# Editing an antibody Fv at its interface with GrlR

The antibody Fv in this series covered a patch of β-strands and adjoining loops on GrlR, a negative regulator of type III secretion in Enterobacterales. The patch was largely polar, with acidic and basic side chains among asparagines and glutamines.

Target sequence: MKNGLYAVNFRSNNQDYGSGIVSVNNDAVNGGDFGFYYQGKFSGNQIKLSVRQFNSNAQSVFGPLNNFHLILSISDEGNNGYLLEGHVAENASFRLQVTAKKVADLTC

Starting design: VH: EVQLVQSGAEVKKPGSSVKVSCKASGGTFSNSKISWVRQAPGQGLEWMGAIRVMYGTTNYAQKFQGRVTITADESTSTAYMELSSLRSEDTAVYYCARRDPYIPDAYYWGQGTLVTVSS VL: NFMLTQPHSVSESPGKTVTISCTRSSGRIDFFNVQWYQQRPGSAPTTVIYENNKRPSGVPDRFSGSIDSSSNSASLTISGLKTEDEADYYCQSVSVKPPGKIFGGGTKLTVL

A model of the two together, with the target as the first chain:
Amino acid sequence: MKNGLYAVNFRSNNQDYGSGIVSVNNDAVNGGDFGFYYQGKFSGNQIKLSVRQFNSNAQSVFGPLNNFHLILSISDEGNNGYLLEGHVAENASFRLQVTAKKVADLTC
Amino acid sequence: EVQLVQSGAEVKKPGSSVKVSCKASGGTFSNSKISWVRQAPGQGLEWMGAIRVMYGTTNYAQKFQGRVTITADESTSTAYMELSSLRSEDTAVYYCARRDPYIPDAYYWGQGTLVTVSS
Amino acid sequence: NFMLTQPHSVSESPGKTVTISCTRSSGRIDFFNVQWYQQRPGSAPTTVIYENNKRPSGVPDRFSGSIDSSSNSASLTISGLKTEDEADYYCQSVSVKPPGKIFGGGTKLTVL
């Protein structure tokens, strides 16, 4: 995944929708939304992304899950866009698709 | 228990706006995900957009982007859908639908609101 | 970007079984949960199946849902048909690109 700041949009298999922002720097991914922060690092075309609640009132797109990992595979969609697909590492019945679109270069 | 009650039918002129309300009862309103769906006479169901009440974040169908605004008021447990620049093709019954992941089976529909756009 | 295609109409006699198909044009039917809605004339829709095959409280167990990954389709099956089952039925799924909910075109069920 190219370095940059990305808008992400995601939808769970139970139809819930969410959005957030991430930075990507040398395969390191850091970001969040109104209730959760995300951290991980790509290995090839796959990332294990830690998702942690920081707002105790927040719901994830998987309902009451508030601390988990995502196993996501990435594909290049062109025009600085990516599609990711995967599942919750702790329970593979929870699945997710993500679109990522570069919105800015990183500072520094 | 869980109910969605919508505002009454409206007759509008082309070029005007309409704002339909959807009052929720039961459960915790802030947990709600509320969709707006319309149905033109003799036609199928068409999704317009949704709001996640807790964050006020919205997601709109591309067809309605720029004309639809979905909001929620937690103090009154009421969601709103406003559609601007009305055309005759916007004549339809407008439904709200509620999902709450903490309430089992939580796909509830309002009774519908007929909006007629005519000159 | 995707369509959910349903037959325009189906009919069957009381006491018999009917199956209504819902075929997804692109993307996988088995990735996102499929919902099914019943709409009687002049009434709001009601949910009869959620999460592919689960019934809300109050929906009879003669309503069932299934997924067929090989044909990229979902199905609503109604056994022991009653005249009260005469309605329009819609399947519904989602996509992430573009984000949104998509309904099938609807199926008119006639119970003869």
């Amino acid at each position: 995944m190219k370095n940059g700041l990305y808008a992400v949009n995601f939808r769970s298999n139970n139809q819930d929708y969410g959005s957030g922002i991430v930075s990507v720097n040398n395969d390191a991914v850091n970001g969040g939304d109104f209730g959760f922060y995300y951290q991980g690092k790509f290995s090839g075309n796959q990332i294990k992304l830690s998702v942690r609640q920081f707002n105790s009132n927040a719901q994830s797109v998987f309902g009451p899950l508030n601390n988990f990992h995502l196993i996501l595979s990435i594909s290049d969609e062109g025009n600085n866009g990516y599609l990711l697909e995967g599942h919750v590492a702790e329970n593979a019945s929870f699945r997710l698709q993500v679109t990522a679109k570069k919105v800015a270069d990183l500072t520094c | 228990e869980v109910q969605l009650v919508q505002s009454g039918a409206e007759v509008k002129k082309p070029g005007s706006s309409v704002k339909v309300s959807c009052k929720a009862s039961g459960g915790t309103f802030s947990n709600s995900k509320i969709s707006w769906v319309r149905q033109a006479p003799g036609q199928g169901l068409e999704w317009m957009g949704a709001i996640r009440v807790m964050y006020g974040t919205t997601n709109y169908a591309q067809k309605f982007q720029g004309r639809v605004t979905i909001t929620a008021d937690e103090s009154t447990s009421t969601a709103y859908m406003e559609l601007s620049s009305l055309r005759s093709e916007d004549t339809a019954v407008y439904y709200c639908a509620r999902r709450d992941p903490y309430i089992p089976d939580a796909y509830y529909w309002g009774q519908g609101t007929l909006v007629t756009v005519s000159s | 970007n995707f369509m959910l295609t349903q037959p325009h109409s189906v009919s069957e006699s009381p006491g018999k079984t009917v199956t209504i198909s819902c075929t997804r044009s692109s993307g996988r039917i088995d990735f996102f949960n499929v919902q099914w809605y019943q709409q009687r004339p002049g009434s709001a829709p009601t949910t009869v199946i959620y999460e592919n095959n689960k019934r809300p409280s109050g929906v009879p167990d003669r309503f069932s849902g299934s997924i067929d990954s090989s044909s990229n389709s979902a199905s609503l099956t109604i056994s022991g048909l009653k005249t009260e089952d005469e309605a329009d039925y819609y399947c519904q799924s989602v996509s992430v690109k573009p984000p949104g909910k998509i309904f099938g075109g609807g199926t008119k069920l006639t119970v003869l």

All structures and outcomes here came from computational predictions of the interface, and none was measured. H: and L: mark the binder's heavy and light chains, and unprefixed residues belong to GrlR. Numbering is sequential along each chain rather than by an antibody scheme.

At the start, the heavy chain reached Asp16, Tyr17 and the loop around Gln59, while the light chain lay across the stretches around Arg11 and Gln97. Each round edited the running best, initially the starting design.

## Round 1: L:Phe31→Arg

L:Phe31, in CDR-L1, rested against Glu85, Arg95, Leu96 and Gln97, and its backbone hydrogen-bonded to Arg95. In summary, L:Phe31→Arg was a large predicted setback. The variant had no reliable placement on GrlR and was dropped. Arginine probably sacrificed ring packing while bringing positive charge near Arg95.

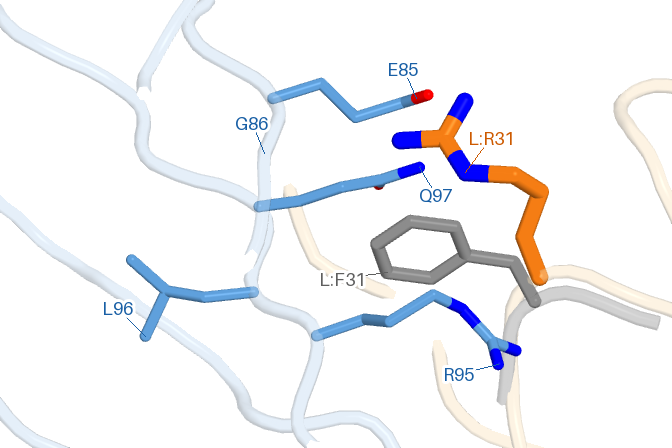
L:Phe31→Arg overlaid on the earlier pose, with the old side chain gray, the new one orange, and target residues including Glu85, Arg95 and Gln97 blue. The close-ups each come from a single predicted structure, whose polar contacts are dashed; the discussion ignores those that don't recur across predictions.

## Round 2: L:Lys97→Tyr

L:Lys97, in CDR-L3, formed a salt bridge with Glu77 and touched Thr99. The computed verdict on L:Lys97→Tyr was beneficial, and it became the running best. Tyrosine lay against Asn9, and L:Lys101 gained a hydrogen bond to Gln15, although some heavy-chain contacts with Arg11, Asp16 and Phe34 disappeared. A broad ring may have offered more than the salt bridge, since burying charges costs them their surrounding water.

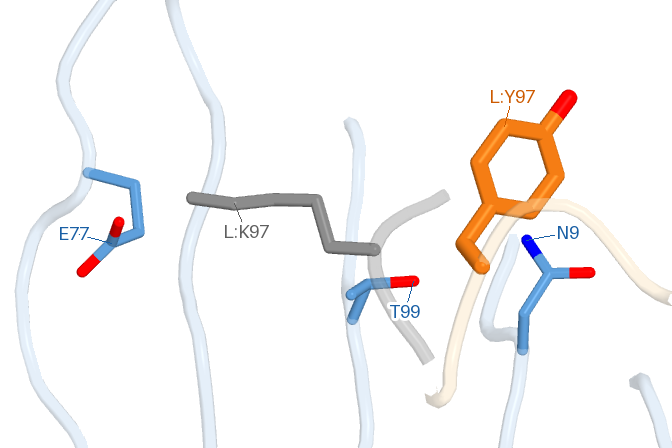
L:Lys97→Tyr beside Asn9, Glu77 and Thr99.

## Round 3: L:Tyr97→Asn

Asparagine replaced the L:Tyr97 ring that lay against Asn9. The edit left a much weaker predicted binder, so tyrosine stayed. Asparagine touched Thr99 instead, neighbouring L:Val96 lost contact with Phe10 and Val98, and L:Lys101 lost its bond to Gln15. The small amide probably gave this part of CDR-L3 too little support.

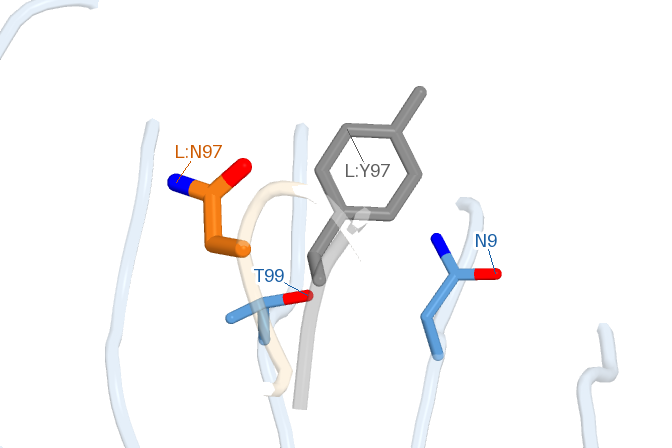
L:Tyr97→Asn beside Asn9 and Thr99.

## Round 4: L:Phe32→Arg

L:Phe32, in CDR-L1, sat against Arg11, Ser12 and Gln97. L:Phe32→Arg gave a far worse binder in the prediction and was set aside. No dependable complex emerged, but lost aromatic packing and repulsion from Arg11 were plausible causes.

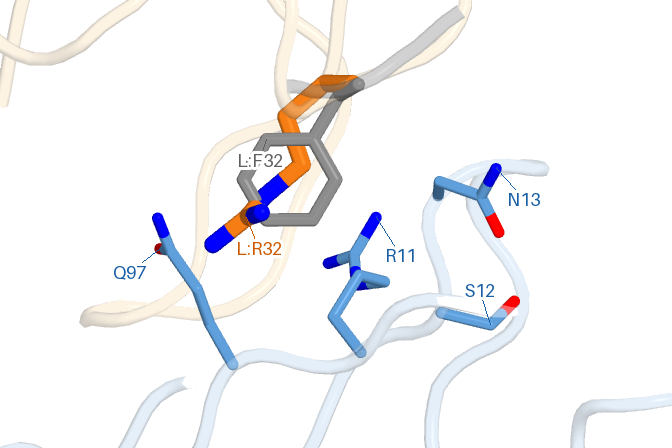
L:Phe32→Arg overlaid on the earlier pose, with Arg11, Ser12, Asn13 and Gln97.

## Round 5: L:Tyr97→Arg and L:Lys101→Asp

Within CDR-L3, L:Tyr97 touched Asn9 and L:Lys101 hydrogen-bonded to Gln15. Changing them to arginine and aspartate, respectively, was predicted to reduce affinity sharply compared with the running best. Neither edit was kept, and the new contacts were too uncertain to read. Losing the ring, reversing the charge at L:Lys101, or both could have been responsible.

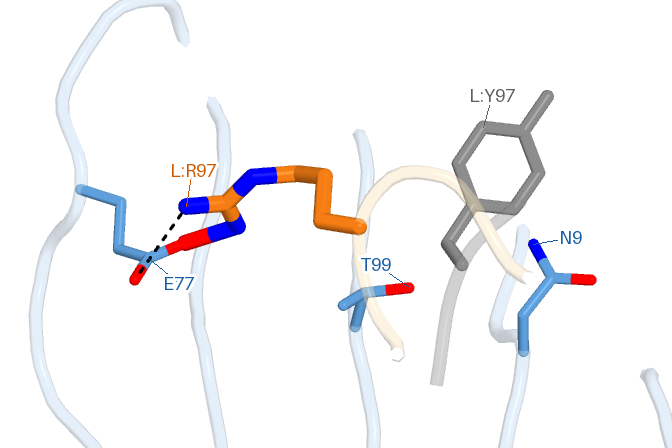
L:Tyr97→Arg beside Asn9, Glu77 and Thr99.

## Round 6: L:Phe31→Tyr

This edit added a hydroxyl to the L:Phe31 ring, which lay among Glu85, Arg95, Leu96 and Gln97. Against GrlR, the modelled variant performed far worse than the running best and was discarded. Its position on the target was uncertain. The site perhaps lacked the room or the hydrogen-bond partner that a polar tip would need.

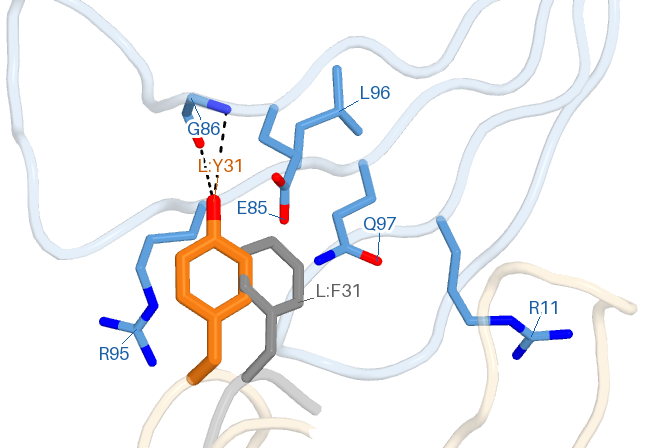
L:Phe31→Tyr with Arg11, Glu85, Arg95, Leu96 and Gln97.

## Round 7: L:Val94→Gln

L:Val94, in CDR-L3, nestled against Arg11 and Gln15. L:Val94→Gln amounted to a large predicted setback, and valine remained. There was no trustworthy bound arrangement to inspect, but the longer, polar side chain may have crowded a space suited to compact valine.

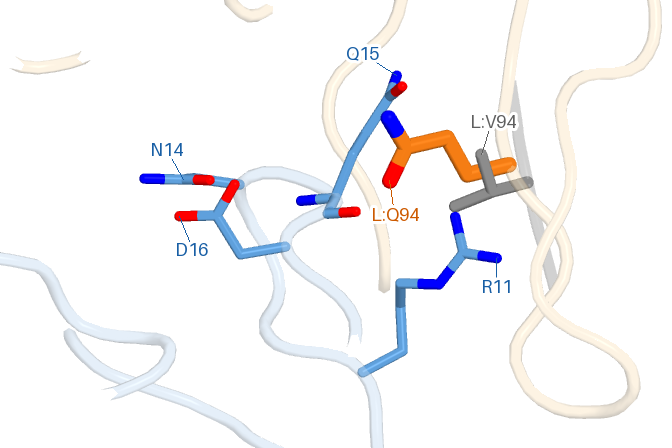
L:Val94→Gln overlaid on the earlier pose, with Arg11, Asn14, Gln15 and Asp16.

## Round 8: L:Tyr97→His

Histidine put a smaller, more polar ring where L:Tyr97 had met Asn9. The computed verdict was detrimental, and tyrosine was retained. Histidine touched Thr99, and the bond from L:Lys101 to Gln15 disappeared. The penalty was milder than with asparagine, suggesting that a smaller ring could partly stand in for tyrosine.

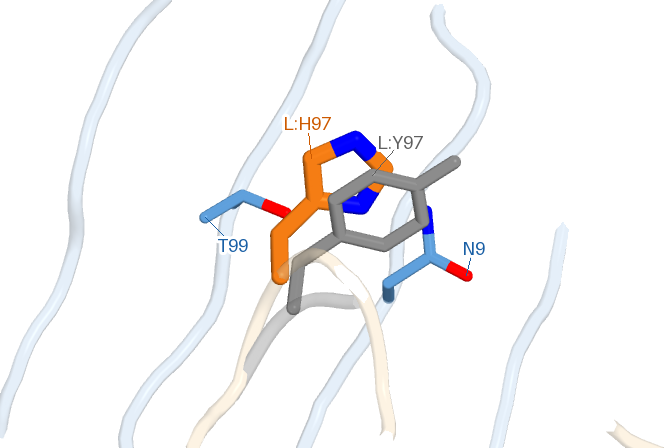
L:Tyr97→His beside Asn9 and Thr99.

## Round 9: L:Val94→Glu

Glutamate introduced a negative charge where L:Val94 had touched Arg11 and Gln15. The edit left the binder much weaker by prediction and was rejected. Although glutamate could in principle pair with Arg11, no convincing complex formed. As with glutamine, extra length and polarity probably fitted poorly.

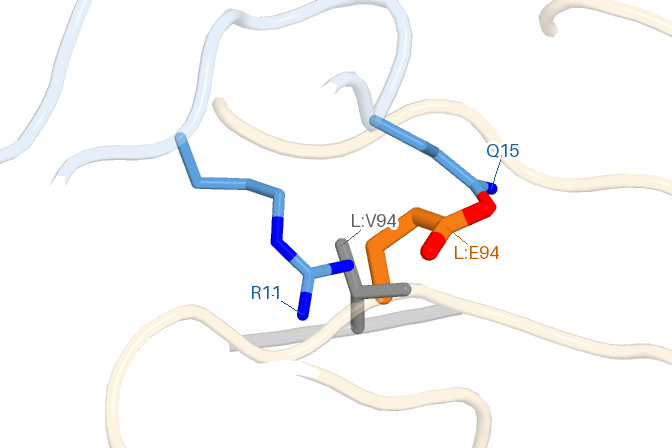
L:Val94→Glu overlaid on the earlier pose, with Arg11 and Gln15.

## Round 10: L:Ser93→Gly

L:Ser93, in CDR-L3, only grazed Gln15. L:Ser93→Gly produced a far worse predicted binder, so serine stayed. The variant could not be placed reliably, and serine's marginal contact did not explain the loss. Glycine may have loosened the loop, since it allows the backbone many more conformations.

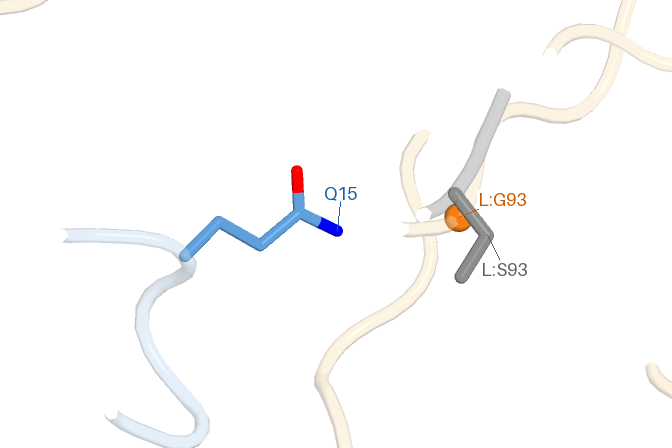
L:Ser93→Gly beside Gln15.

## Round 11: L:Arg28→Trp

L:Arg28, in CDR-L1, formed a salt bridge with Glu85 while lying near the similarly charged Arg95. Compared with the running best, L:Arg28→Trp was predicted to reduce affinity greatly, and it was dropped. The binding geometry was unresolved. Any relief from repulsion was probably outweighed by losing the salt bridge and accommodating a bulky ring.

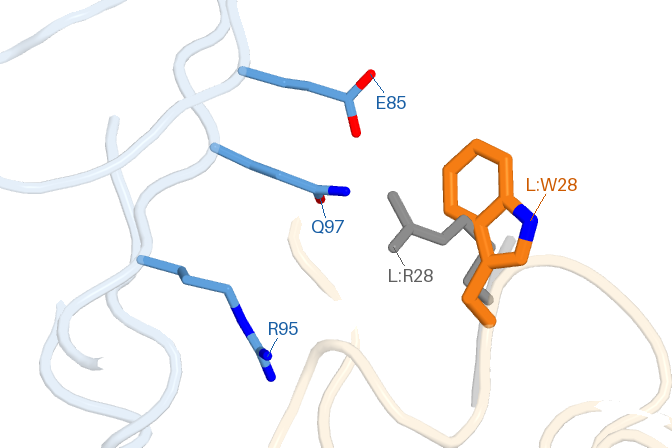
L:Arg28→Trp with Glu85, Arg95 and Gln97.

## Round 12: L:Phe31→Tyr and L:Val96→Tyr

L:Phe31 contacted Glu85 and Arg95 through Gln97, while L:Val96, in CDR-L3, contacted Phe10 and Gln97 through Thr99. With tyrosine at both positions, the modelled variant performed far worse against GrlR than the running best. It lacked a credible placement and was discarded. L:Phe31→Tyr had already been very damaging alone, so the effect of L:Val96→Tyr remained unknown.

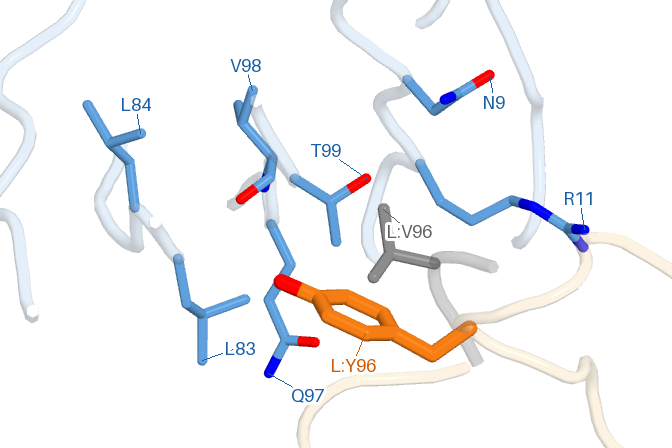
L:Val96→Tyr overlaid on the earlier pose, with surrounding residues including Asn9, Arg11, Gln97 and Thr99.

## Round 13: H:Arg52→Lys and L:Asn33→Thr

H:Arg52, in CDR-H2, merely brushed Tyr17 and Gln59. L:Asn33, in CDR-L1, lay against Asn13 and Asn14, hydrogen-bonding to the Asn13 backbone and, through its own backbone, to Gln15. Taken together, H:Arg52→Lys and L:Asn33→Thr were a predicted improvement, and both entered the running best.

Lysine hydrogen-bonded to the Tyr17 backbone. Threonine preserved the backbone links to Asn13 and Gln15 and bonded to Asn14, as did L:Glu51. H:Thr57 regained contact with Phe34, while L:Lys101 lost its bond to Gln15. Shorter side chains may have matched these polar groups better, though neither edit could be credited separately.

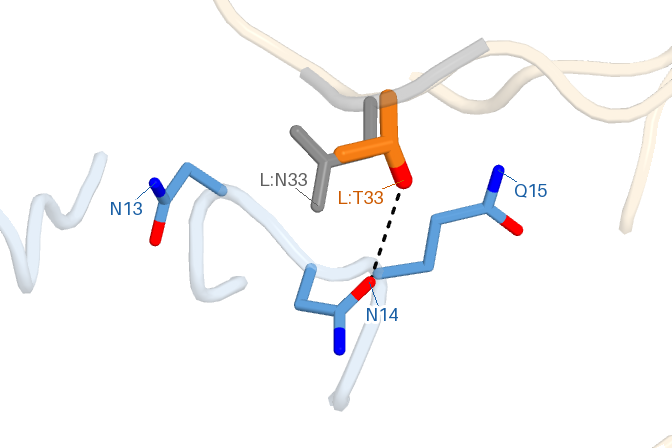
L:Asn33→Thr beside Asn13, Asn14 and Gln15.

## Round 14: L:Arg28→Tyr

L:Arg28 still paired with Glu85 near Arg95. The computed verdict on L:Arg28→Tyr was detrimental, so arginine stayed. Tyrosine found no lasting contact with GrlR. H:Arg99 lost its links to Asn14 and Asp16, although H:Lys33 gained a salt bridge with Asp16. As with tryptophan, a ring apparently could not replace the charge pairing with Glu85.

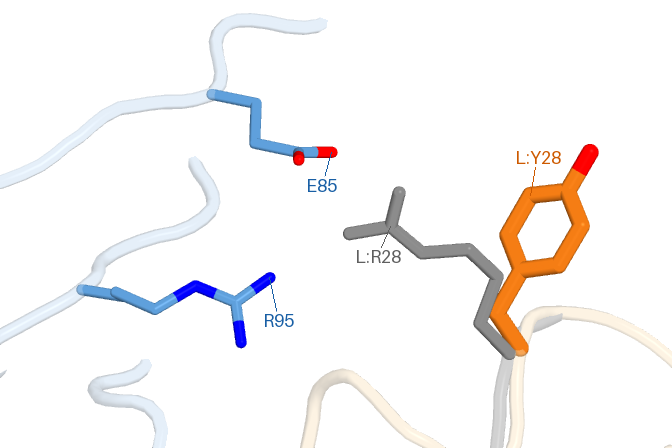
L:Arg28→Tyr beside Glu85 and Arg95.

## Round 15: H:Asn59→Gly and L:Phe31→Gln

H:Asn59, in CDR-H2, leaned on Tyr17, and L:Phe31 touched Asn13, Glu85 and Arg95 through Gln97. Substituting glycine and glutamine, respectively, left a much weaker predicted binder, and neither was kept. No clear binding mode emerged. Losing phenylalanine was a likely cause given the earlier rounds, but glycine may also have contributed.

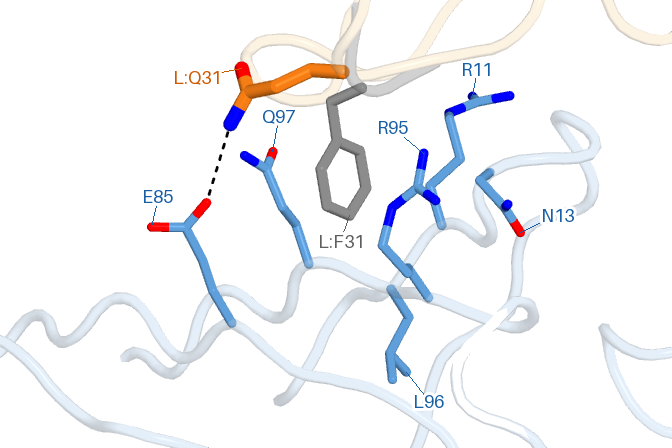
L:Phe31→Gln with Arg11, Asn13, Glu85, Arg95, Leu96 and Gln97.

## Round 16: L:Val94→Tyr

Tyrosine put an aromatic ring where L:Val94 had met Arg11 and Gln15. The prediction was a far worse binder, and the running best stood. The variant had no reliable fit to the target. Like glutamine and glutamate, tyrosine was larger and more polar than valine, which suggested a tight site suited to a small nonpolar group.

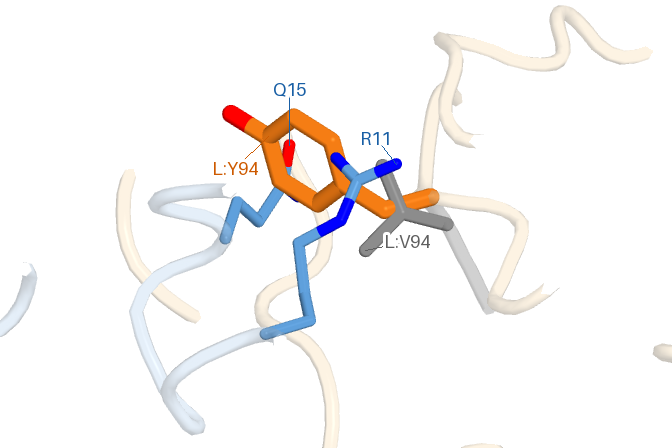
L:Val94→Tyr overlaid on the earlier pose, with Arg11 and Gln15.

## Round 17: L:Pro98→Gly

L:Pro98, in CDR-L3, hydrogen-bonded to Arg11 through its backbone. Compared with the running best, L:Pro98→Gly was predicted to enhance affinity, and it was carried forward.

Glycine kept that bond, while neighbouring L:Tyr97 left Asn9 and hydrogen-bonded to Glu77. H:Arg99 exchanged its Asp16 salt bridge for packing and a hydrogen bond with Asn14. Removing proline's constraint probably let the loop settle differently, so the benefit may have come through other residues.

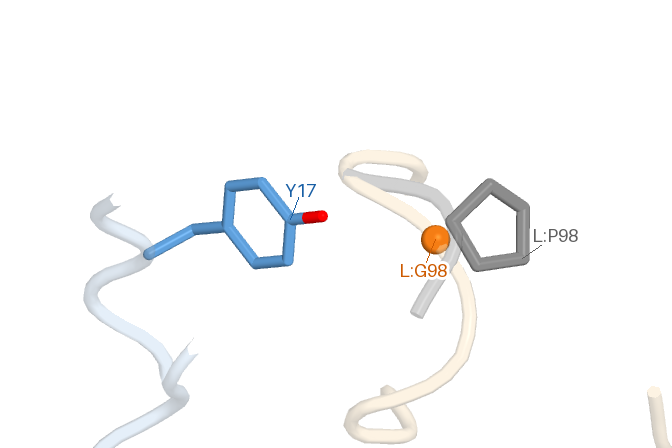
L:Pro98→Gly beside Tyr17.

## The resulting design

The best design overall combined H:Arg52→Lys, L:Asn33→Thr, L:Lys97→Tyr and L:Pro98→Gly. It was predicted to bind far better than the start, and its interface was modelled with confidence.

Final design: VH: EVQLVQSGAEVKKPGSSVKVSCKASGGTFSNSKISWVRQAPGQGLEWMGAIKVMYGTTNYAQKFQGRVTITADESTSTAYMELSSLRSEDTAVYYCARRDPYIPDAYYWGQGTLVTVSS VL: NFMLTQPHSVSESPGKTVTISCTRSSGRIDFFTVQWYQQRPGSAPTTVIYENNKRPSGVPDRFSGSIDSSSNSASLTISGLKTEDEADYYCQSVSVYGPGKIFGGGTKLTVL

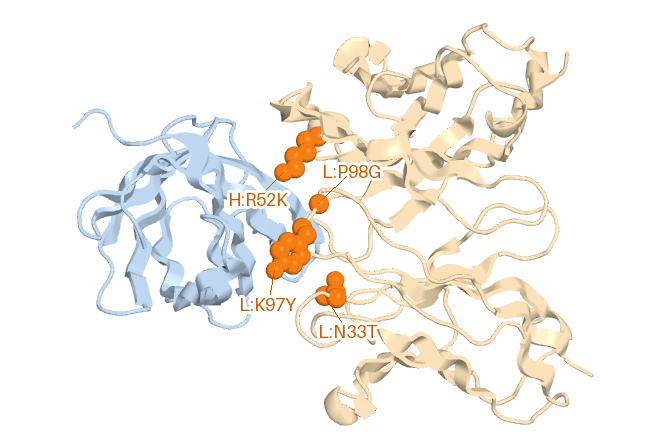
The whole final complex, with GrlR pale blue, the binder pale orange and side chains differing from the start as orange spheres.

## What GrlR wanted from a binder

In CDR-L1, the predictions favored plain aromatic rings: L:Phe31 against Glu85 and Arg95 through Gln97, and L:Phe32 against Arg11 through Asn13. Even a polar surface offers packing along its backbone and the carbon stems of its side chains. Beside the rings, positively charged L:Arg28 was preferred opposite Glu85.

In CDR-L3, they favored compact L:Val94 against Arg11 and Gln15, a large hydrogen-bonding ring at L:Tyr97, and flexible L:Gly98. L:Val96 packed across the strands, although it was never edited alone. Around this core, H:Lys52 and L:Thr33 were favored as a pair, each bonding to target backbone, while H:Lys33 met Asp16 and H:Tyr55 and H:Tyr102 covered the Gln59 loop.

The predictions argued against arginine at either phenylalanine, even an added hydroxyl at L:Phe31, and larger, more polar residues at L:Val94. They also disfavored rings at L:Arg28 and smaller polar residues at L:Tyr97. Glycine depended on its place in the loop: it was favored in place of L:Pro98 and strongly disfavored in place of L:Ser93.